# Fitting a nanobody to a helical patch of AlkB

The target is a bacterial alpha-ketoglutarate-dependent dioxygenase, AlkB. The site, two helical stretches and their adjoining loops, poses a mixed chemical problem: nonpolar side chains lie among charged ones, most of them acidic. A binder must cover the greasy surface without burying polar groups that have no partner.

Target sequence: MLGRLDLPDADVRLQPAWLTAADAAMAFATLHRAIDWENHPVRLFGREHAAPRLSRWFGDAGTAYRYSGIVREPSPWLPPLAALRERLSAELDVEFNSVLANLYRDGRDAMGWHADDEPELGSDPVIASLSLGATRRFVVKHRDGTPRLAVELPAGSLLVMQGRTQANYRHALPRTARPVRPRINLTFRNVATRR

Starting nanobody: QVQLQESGGGLVQPGGSLRLSCAASGLTFPVYYASWYRQAPGKERELVATTNLIFYSTQYADSVKGRFTISRDNAKNTVSLQMNSLKPEDTAVYYCNLRYYGRYKLEDYWGQGTQVTVSS

Predicted complex (target, then binder):
């Protein structure tokens, strides 16, 4: 794991070339085509709006995830996602059992401020975020407002959030007016299994 | 009990061609990378070609680019290296390498090597 970011009371690390450029390009092409992308609405003041991105949830049986009071069953693993899971689990010494795939089609697609702090993730989760396709700006902010940090996430980069990061910080992927090509993000987690 | 067997080496004149094959047996897990390395006398072992068996990308050493082609046959569980326009500088022992990512563990498997000699 290379490059710890300067964020107090957090552990966020970035490895810019976790995949080679060639592997990252092929991974993007493969997954962009293979994933059956869907739009999951977001809720604001009890009203549903189209999310500014497409997504698909994958995971082991029993990793059903609660979102807005609804339990969502994961799709079965696609082989390339399972292979990435095995490599990440070996390298980070974590048994990842799920991945959320997000597609940002252009600069108008985004991810608002949030933390990965759902109860199913437990306390102090290890979150592995692999970026493919276009480089996008990622921002991290302390829940109290400061400090904050921005970092570019190029194709093939791995961002690992661990320690007290989710407890103390929120993160986002802002919109950009700059013309950008599509980006895929793969966020691997260990989700507590039910029964 | 993973075993790798290289074949296809030998003596060839400059400008000639050889095709190396690596047959694997005893595999119980998907392999992530397949690679060919070579080692000339008195030199360090160097990467020649590699392929990602999940995403099918390939990479080559600059010294062999355009002359060598790595390929695979999933049905026969083999990885090959087509070597064209061979030069005396390509003389080396060639090794097949398979890399597997398992639970908490990176595994490398190596063949015993096959000699390639390019001389007049």
């Amino acid at each position: 794991m290379l490059g710890r970011l300067d964020l107090p009371d957090a552990d966020v690390r970035l490895q810019p070339a976790w995949l080679t450029a060639a592997d990252a390009a092929m991974a993007f092409a493969t997954l962009h085509r293979a994933i059956d992308w869907e739009n999951h609405p977001v809720r604001l003041f009890g009203r549903e709006h189209a999310a500014p991105r497409l997504s698909r949830w994958f995971g082991d049986a029993g990793t059903a995830y609660r979102y807005s009071g609804i339990v969502r069953e994961p799709s079965p693993w696609l082989p390339p996602l399972a292979a990435l899971r095995e490599r990440l689990s070996a390298e980070l010494d974590v048994e990842f059992n799920s991945v959320l795939a997000n597609l940002y089609r252009d600069g108008r697609d985004a991810m608002g401020w949030h933390a990965d702090d759902e109860p199913e993730l437990g306390s102090d989760p290890v979150i592995a975020s692999l970026s493919l396709g276009a480089t996008r700006r990622f921002v991290v902010k302390h829940r109290d407002g400061t400090p904050r940090l921005a970092v570019e996430l190029p194709a093939g980069s791995l961002l690992v959030m661990q320690g007290r990061t989710q407890a103390n910080y929120r993160h986002a992927l802002p919109r950009t007016a700059r013309p950008v090509r599509p980006r895929i993000n793969l966020t691997f987690r260990n989700v507590a299994t039910r029964r | 009990q993973v075993q790798l067997q290289e074949s296809g080496g030998g003596l060839v004149q400059p400008g000639g061609s050889l095709r190396l094959s690596c047959a694997a047996s005893g595999l119980t897990f998907p392999v992530y990378y397949a690679s060919w390395y070579r080692q000339a006398p008195g030199k360090e072992r160097e990467l020649v070609a590699t392929t990602n068996l999940i995403f099918y990308s390939t990479q080559y050493a600059d010294s062999v680019k355009g002359r060598f082609t790595i390929s695979r046959d999933n049905a026969k569980n083999t990885v090959s290296l087509q070597m064209n326009s061979l030069k005396p500088e390509d003389t080396a022992v060639y090794y097949c390498n398979l890399r597997y990512y398992g639970r908490y563990k990176l595994e490398d498997y190596w063949g015993q090597g096959t000699q390639v000699t390019v001389s007049s």

Residues are numbered sequentially along each chain, not by an antibody scheme. All structures and outcomes here are computed, and none has been checked by experiment.

In the starting model, the binder's Y33, N52 and S57 hydrogen bond to target D23, while its I54 and F55 cover a nonpolar patch. Binder Y32 and Y101 lie against the helix bearing target R87, and binder R103 pairs with target E95. Each step is compared with the reference, the best design so far.

## Step 1: G102L

Adding G102L to the binder should make binding no different. In CDR3, the glycine only grazes target E86 and A90, and the leucine only grazes E86. The added bulk finds little to pack against, and the reference stays.

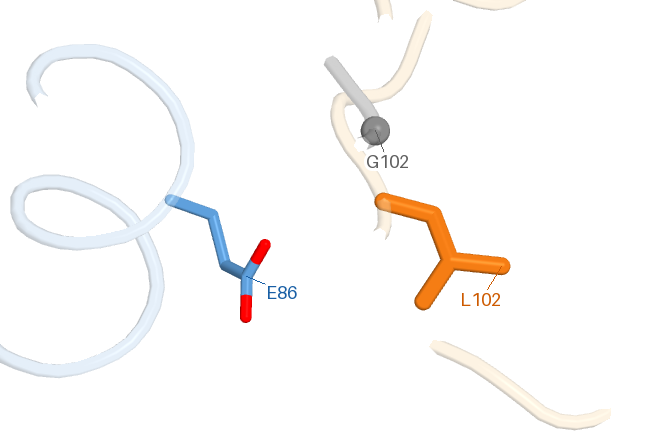
G102L beside target E86, with the old side chain in gray, the new one in orange and target residues in blue, as in all the close-ups. Each close-up shows one of several predicted models, with close polar atoms joined by dashes; the text goes by what most predictions agree on, which may be fewer bonds.

## Step 2: Y32N

The bottom line on Y32N is poorer predicted binding. This CDR1 tyrosine rests on target A83 and R87, and with asparagine no reliable pose emerges. A short amide probably cannot replace the broad face a ring offers to an alanine methyl and an arginine side chain. The swap is dropped.

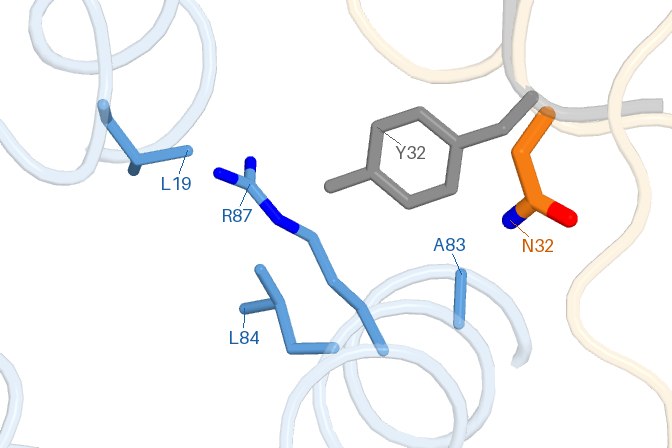
Y32N with target L19, A83, L84 and R87.

## Step 3: Y32F/S57V

The thing to know about Y32F/S57V is that it leaves the predicted interaction about where it was. Binder F32 keeps the contacts with target A83 and R87, suggesting that the ring matters more than the hydroxyl. In CDR2, V57 gives up the serine's hydrogen bond to target D23, still touches A22 and D23, and reaches M26. Extra packing may offset the lost bond, though the pair hides each swap's own effect. Neither is kept.

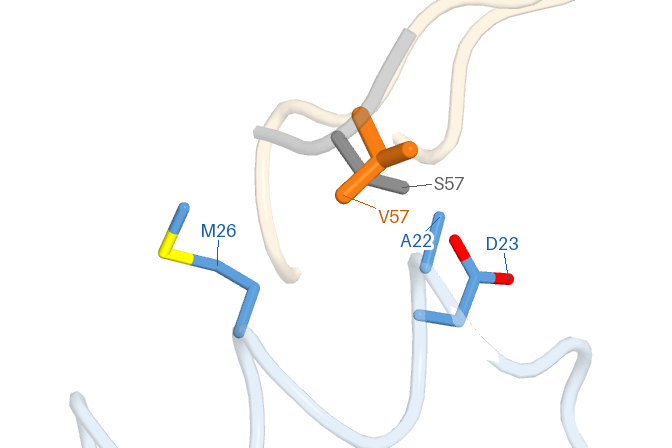
S57V with target A22, D23 and M26.

## Step 4: F55Y

When it comes to F55Y, modelled binding gets much worse. The CDR2 phenylalanine nestles among target M26, A27, P80 and L84, whereas the tyrosine variant has no dependable pose. Those side chains offer a hydroxyl no hydrogen-bond partner, and perhaps no room. F55 stays.

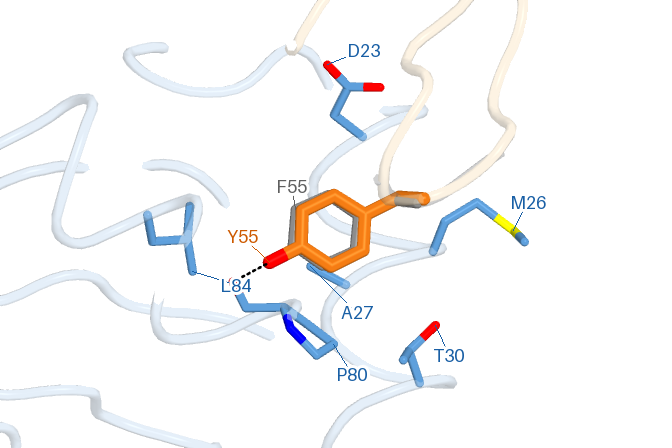
F55Y with target D23, M26, A27, T30, P80 and L84.

## Step 5: G102F

With G102F in place, the binder is predicted to outbind the reference. The phenylalanine itself only brushes target E86, but its neighbors gain: binder Y101 now packs against target A90, and binder Y104 packs against E86 and forms a backbone hydrogen bond with it. The ring may settle CDR3 into a better-fitting shape. Since leucine gave no such benefit, merely replacing the flexible glycine seems insufficient. This design becomes the reference.

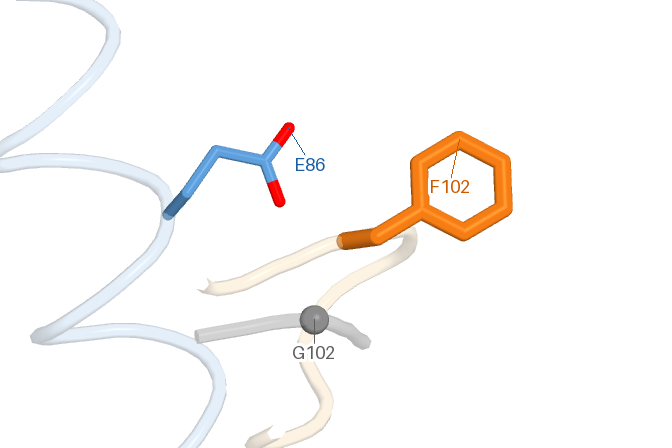
G102F beside target E86.

## Step 6: N52L

Against the target, N52L makes for a far worse binder in the model. The CDR2 asparagine touches and hydrogen bonds to target D23, and with leucine the binder cannot be placed with confidence. Leucine is similar in size but has no donor, so it would probably cover the carboxylate without satisfying it. The swap is discarded.

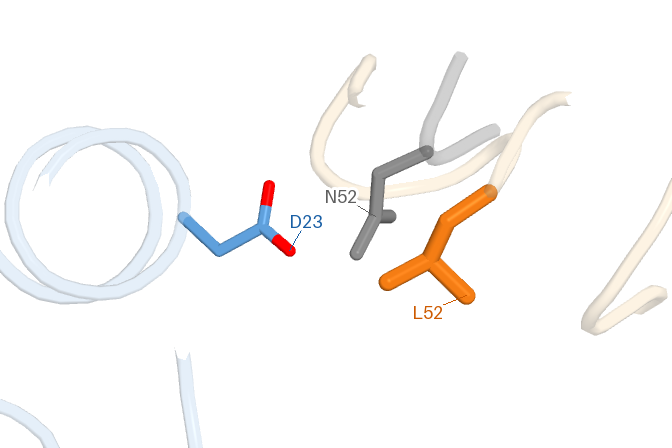
N52L beside target D23.

## Step 7: Y101H

Adding Y101H should make binding much weaker. The CDR3 tyrosine spans target E86, R87 and A90, while the histidine variant yields no trustworthy pose. A smaller, more polar ring may cover too little of this helix. Y101 is retained.

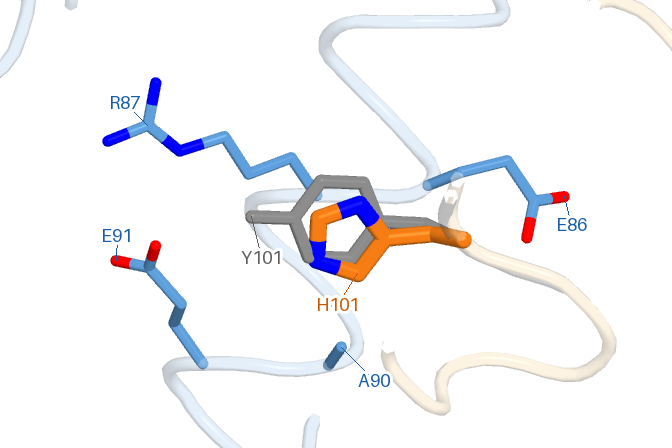
Y101H with target E86, R87, A90 and E91.

## Step 8: S57L/K105L

The bottom line on S57L/K105L is far poorer predicted binding. Binder S57 touches target A22 and bonds to D23, while K105 in CDR3 barely reaches target A90. The variant has no reliable pose. Losing the serine's bond is an incomplete explanation, since the valine in step 3 lost it too. Leucine may crowd position 57, or the lysine may matter indirectly, and this pair cannot tell us which. Both swaps are dropped.

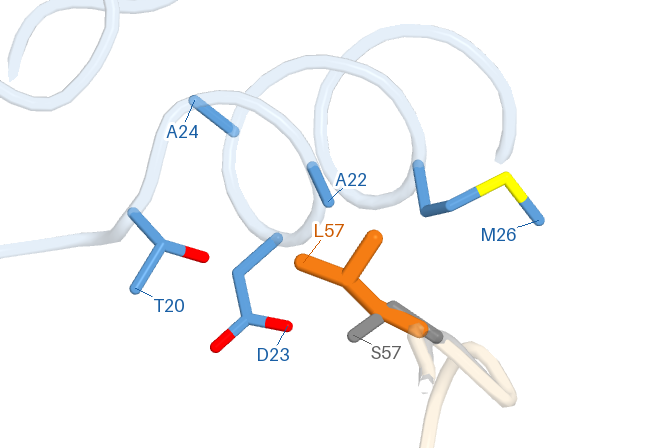
S57L, with the variant laid onto the earlier design's pose, near target T20, A22, D23, A24 and M26.

## Step 9: Y104R/L106I

The thing to know about Y104R/L106I is that it strengthens the predicted interaction. Binder Y104 touched target E86, S89 and E95, with a backbone bond to E86. R104 trades the E86 contacts for packing along S89, D93, V94 and E95, plus a salt bridge to D93. A long cationic side chain suits this acidic loop.

Binder I106 skims target A90, as the leucine did, and now also E91. The arginine is the likelier contributor, but neither swap is tested alone. Both enter the reference.

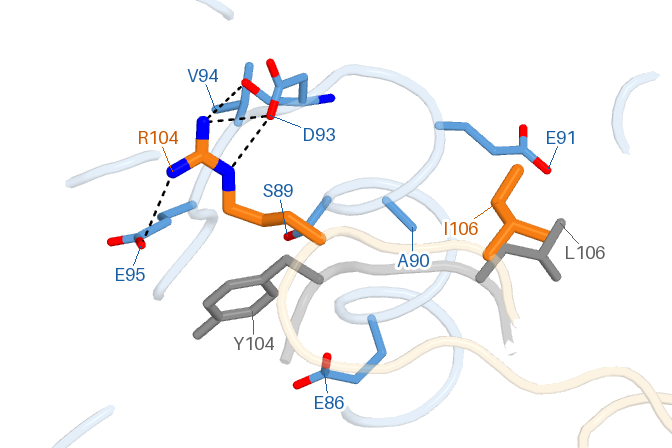
Y104R and L106I with target E86, S89, A90, E91, D93, V94 and E95.

## Step 10: Y32F/Y101M

When it comes to Y32F/Y101M, computed binding gets much worse. Binder F32 keeps target R87 but loses A83. M101 holds no lasting contact where tyrosine covered E86, R87 and A90, and binder R104 loses its packing on S89, D93 and V94.

Because F32 was tolerated in step 3, suspicion falls on the methionine. Together with the histidine result, this suggests that a large ring at 101 helps hold CDR3 against the target. The reference is unchanged.

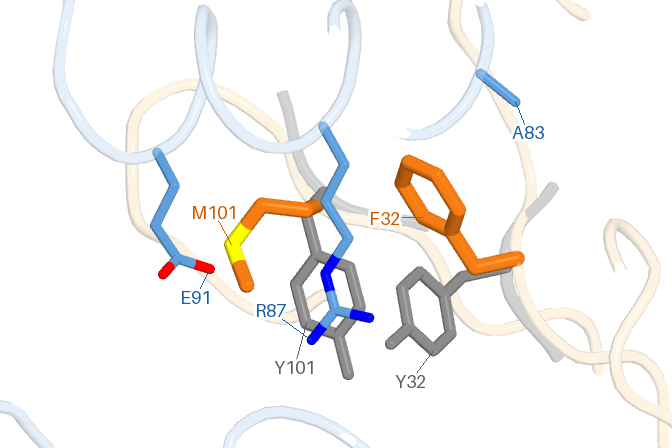
Y101M and Y32F, with the old binder laid onto the new pose, near target A83, R87 and E91.

## Step 11: N52M

With N52M in place, the binder is predicted to fall far short of the reference. Methionine touches target L19 and D23 but loses the hydrogen bond to D23. Nearby, binder F55 gains target T30, and binder S57 exchanges A22 for M26. The added packing apparently cannot pay for the missing bond, echoing the leucine result. N52 stays.

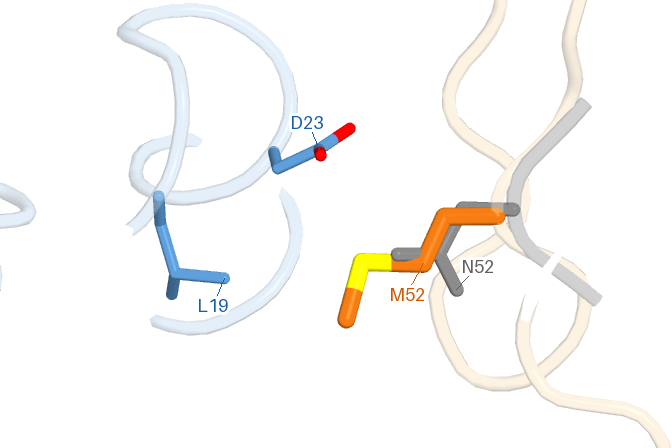
N52M with target L19 and D23.

## Step 12: E107Y

Against the target, E107Y makes for a better binder in the model. Neither glutamate nor tyrosine at this CDR3 position makes a persistent target contact, so contacts do not explain the gain. Removing a negative charge near an acidic site might help, as might a change in loop shape. The swap joins the reference.

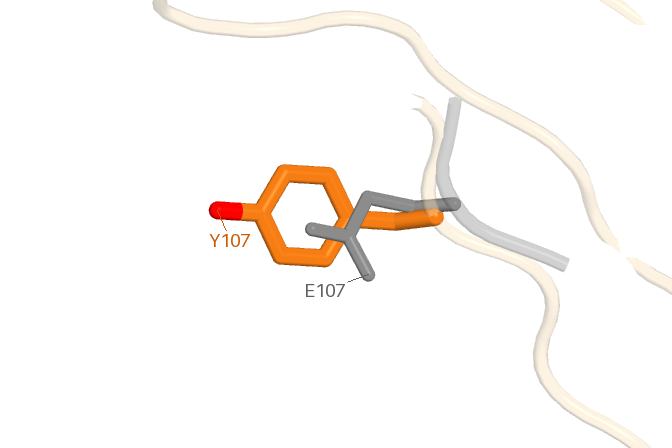
E107Y, with no target residue close enough to be drawn.

## Step 13: N52S/Y101H

Adding N52S/Y101H should make binding much weaker. The swaps alter both the binder's bond to target D23 and its packing on E86, R87 and A90, and no convincing pose results. Serine may be too short to stand in for asparagine, but Y101H alone was already very damaging, so serine's effect remains unknown. Neither is kept.

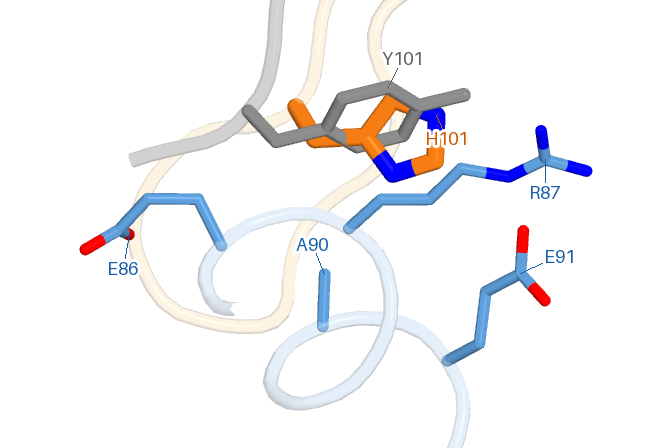
Y101H with target E86, R87, A90 and E91.

## Step 14: N52D

The bottom line on N52D is far poorer predicted binding, with no reliable pose. Aspartate keeps the shape of asparagine but replaces the donor facing target D23 with a like charge. Leucine, methionine and aspartate all lack a side-chain donor here, which plausibly explains their shared result. The swap is discarded.

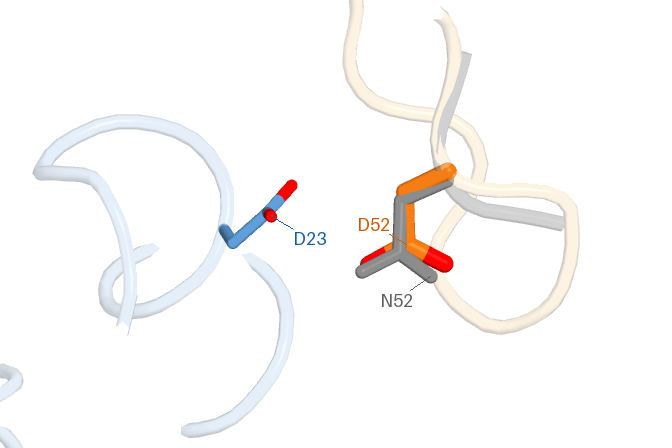
N52D beside target D23.

## Step 15: F102W

The thing to know about F102W is that it leaves the predicted interaction essentially unchanged. Tryptophan packs against target E86, which phenylalanine only brushed, while binder S57 loses its packing on target D23. Either aromatic seems to serve, and F102 stays.

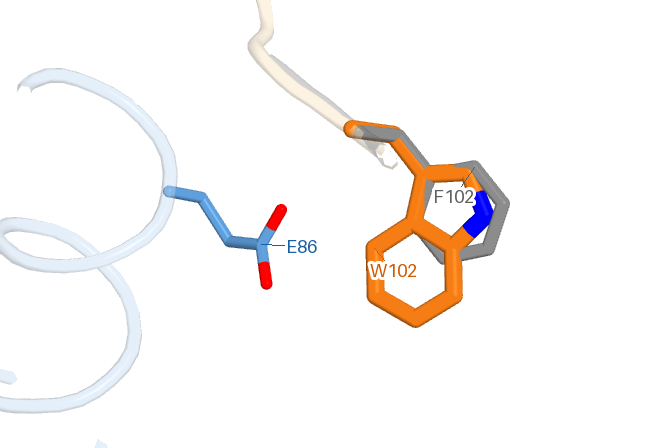
F102W beside target E86.

## The resulting design

The best design carries G102F/Y104R/L106I/E107Y, all in CDR3. It is predicted to bind far better than the start, with a confidently modelled interface.

Final nanobody: QVQLQESGGGLVQPGGSLRLSCAASGLTFPVYYASWYRQAPGKERELVATTNLIFYSTQYADSVKGRFTISRDNAKNTVSLQMNSLKPEDTAVYYCNLRYYFRRKIYDYWGQGTQVTVSS

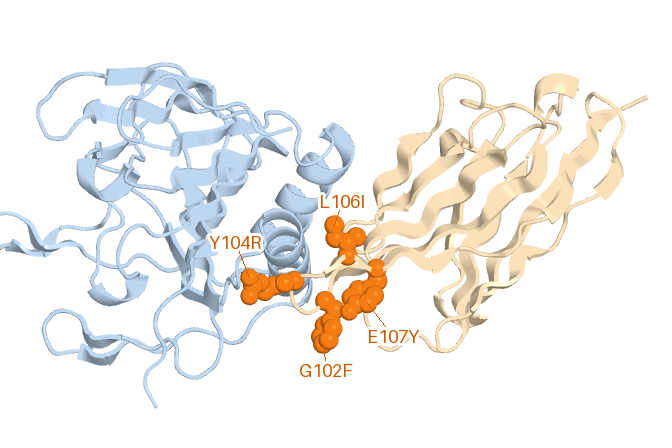
The whole final complex, with the target in pale blue, the binder in pale orange and the side chains that differ from the start as orange spheres.

## What this target wants

The predictions favor hydrogen-bond donors around target D23, supplied by binder Y33, N52 and S57. Asparagine at 52 looks especially important, whereas 57 tolerates valine, at least alongside Y32F. The nonpolar patch of target M26, A27, P80 and L84 favors phenylalanine at binder 55, with I54 beside it on P80 and A83.

Along the target helix from A83 to A90, the models prefer broad rings: an aromatic at binder 32 and tyrosine at 101. Binder Y33 also bonds to target R87 in the final model, and R103 makes a backbone bond to E86. At the acidic loop, arginine at 104, introduced with I106, pairs with target D93. An aromatic at 102 and tyrosine at 107 are favored despite little or no direct contact.

The predictions argue against a nonpolar or acidic residue at 52, an added hydroxyl at 55, asparagine at 32, and histidine or probably methionine at 101. Leucines at 57 and 105 are also disfavored when introduced together.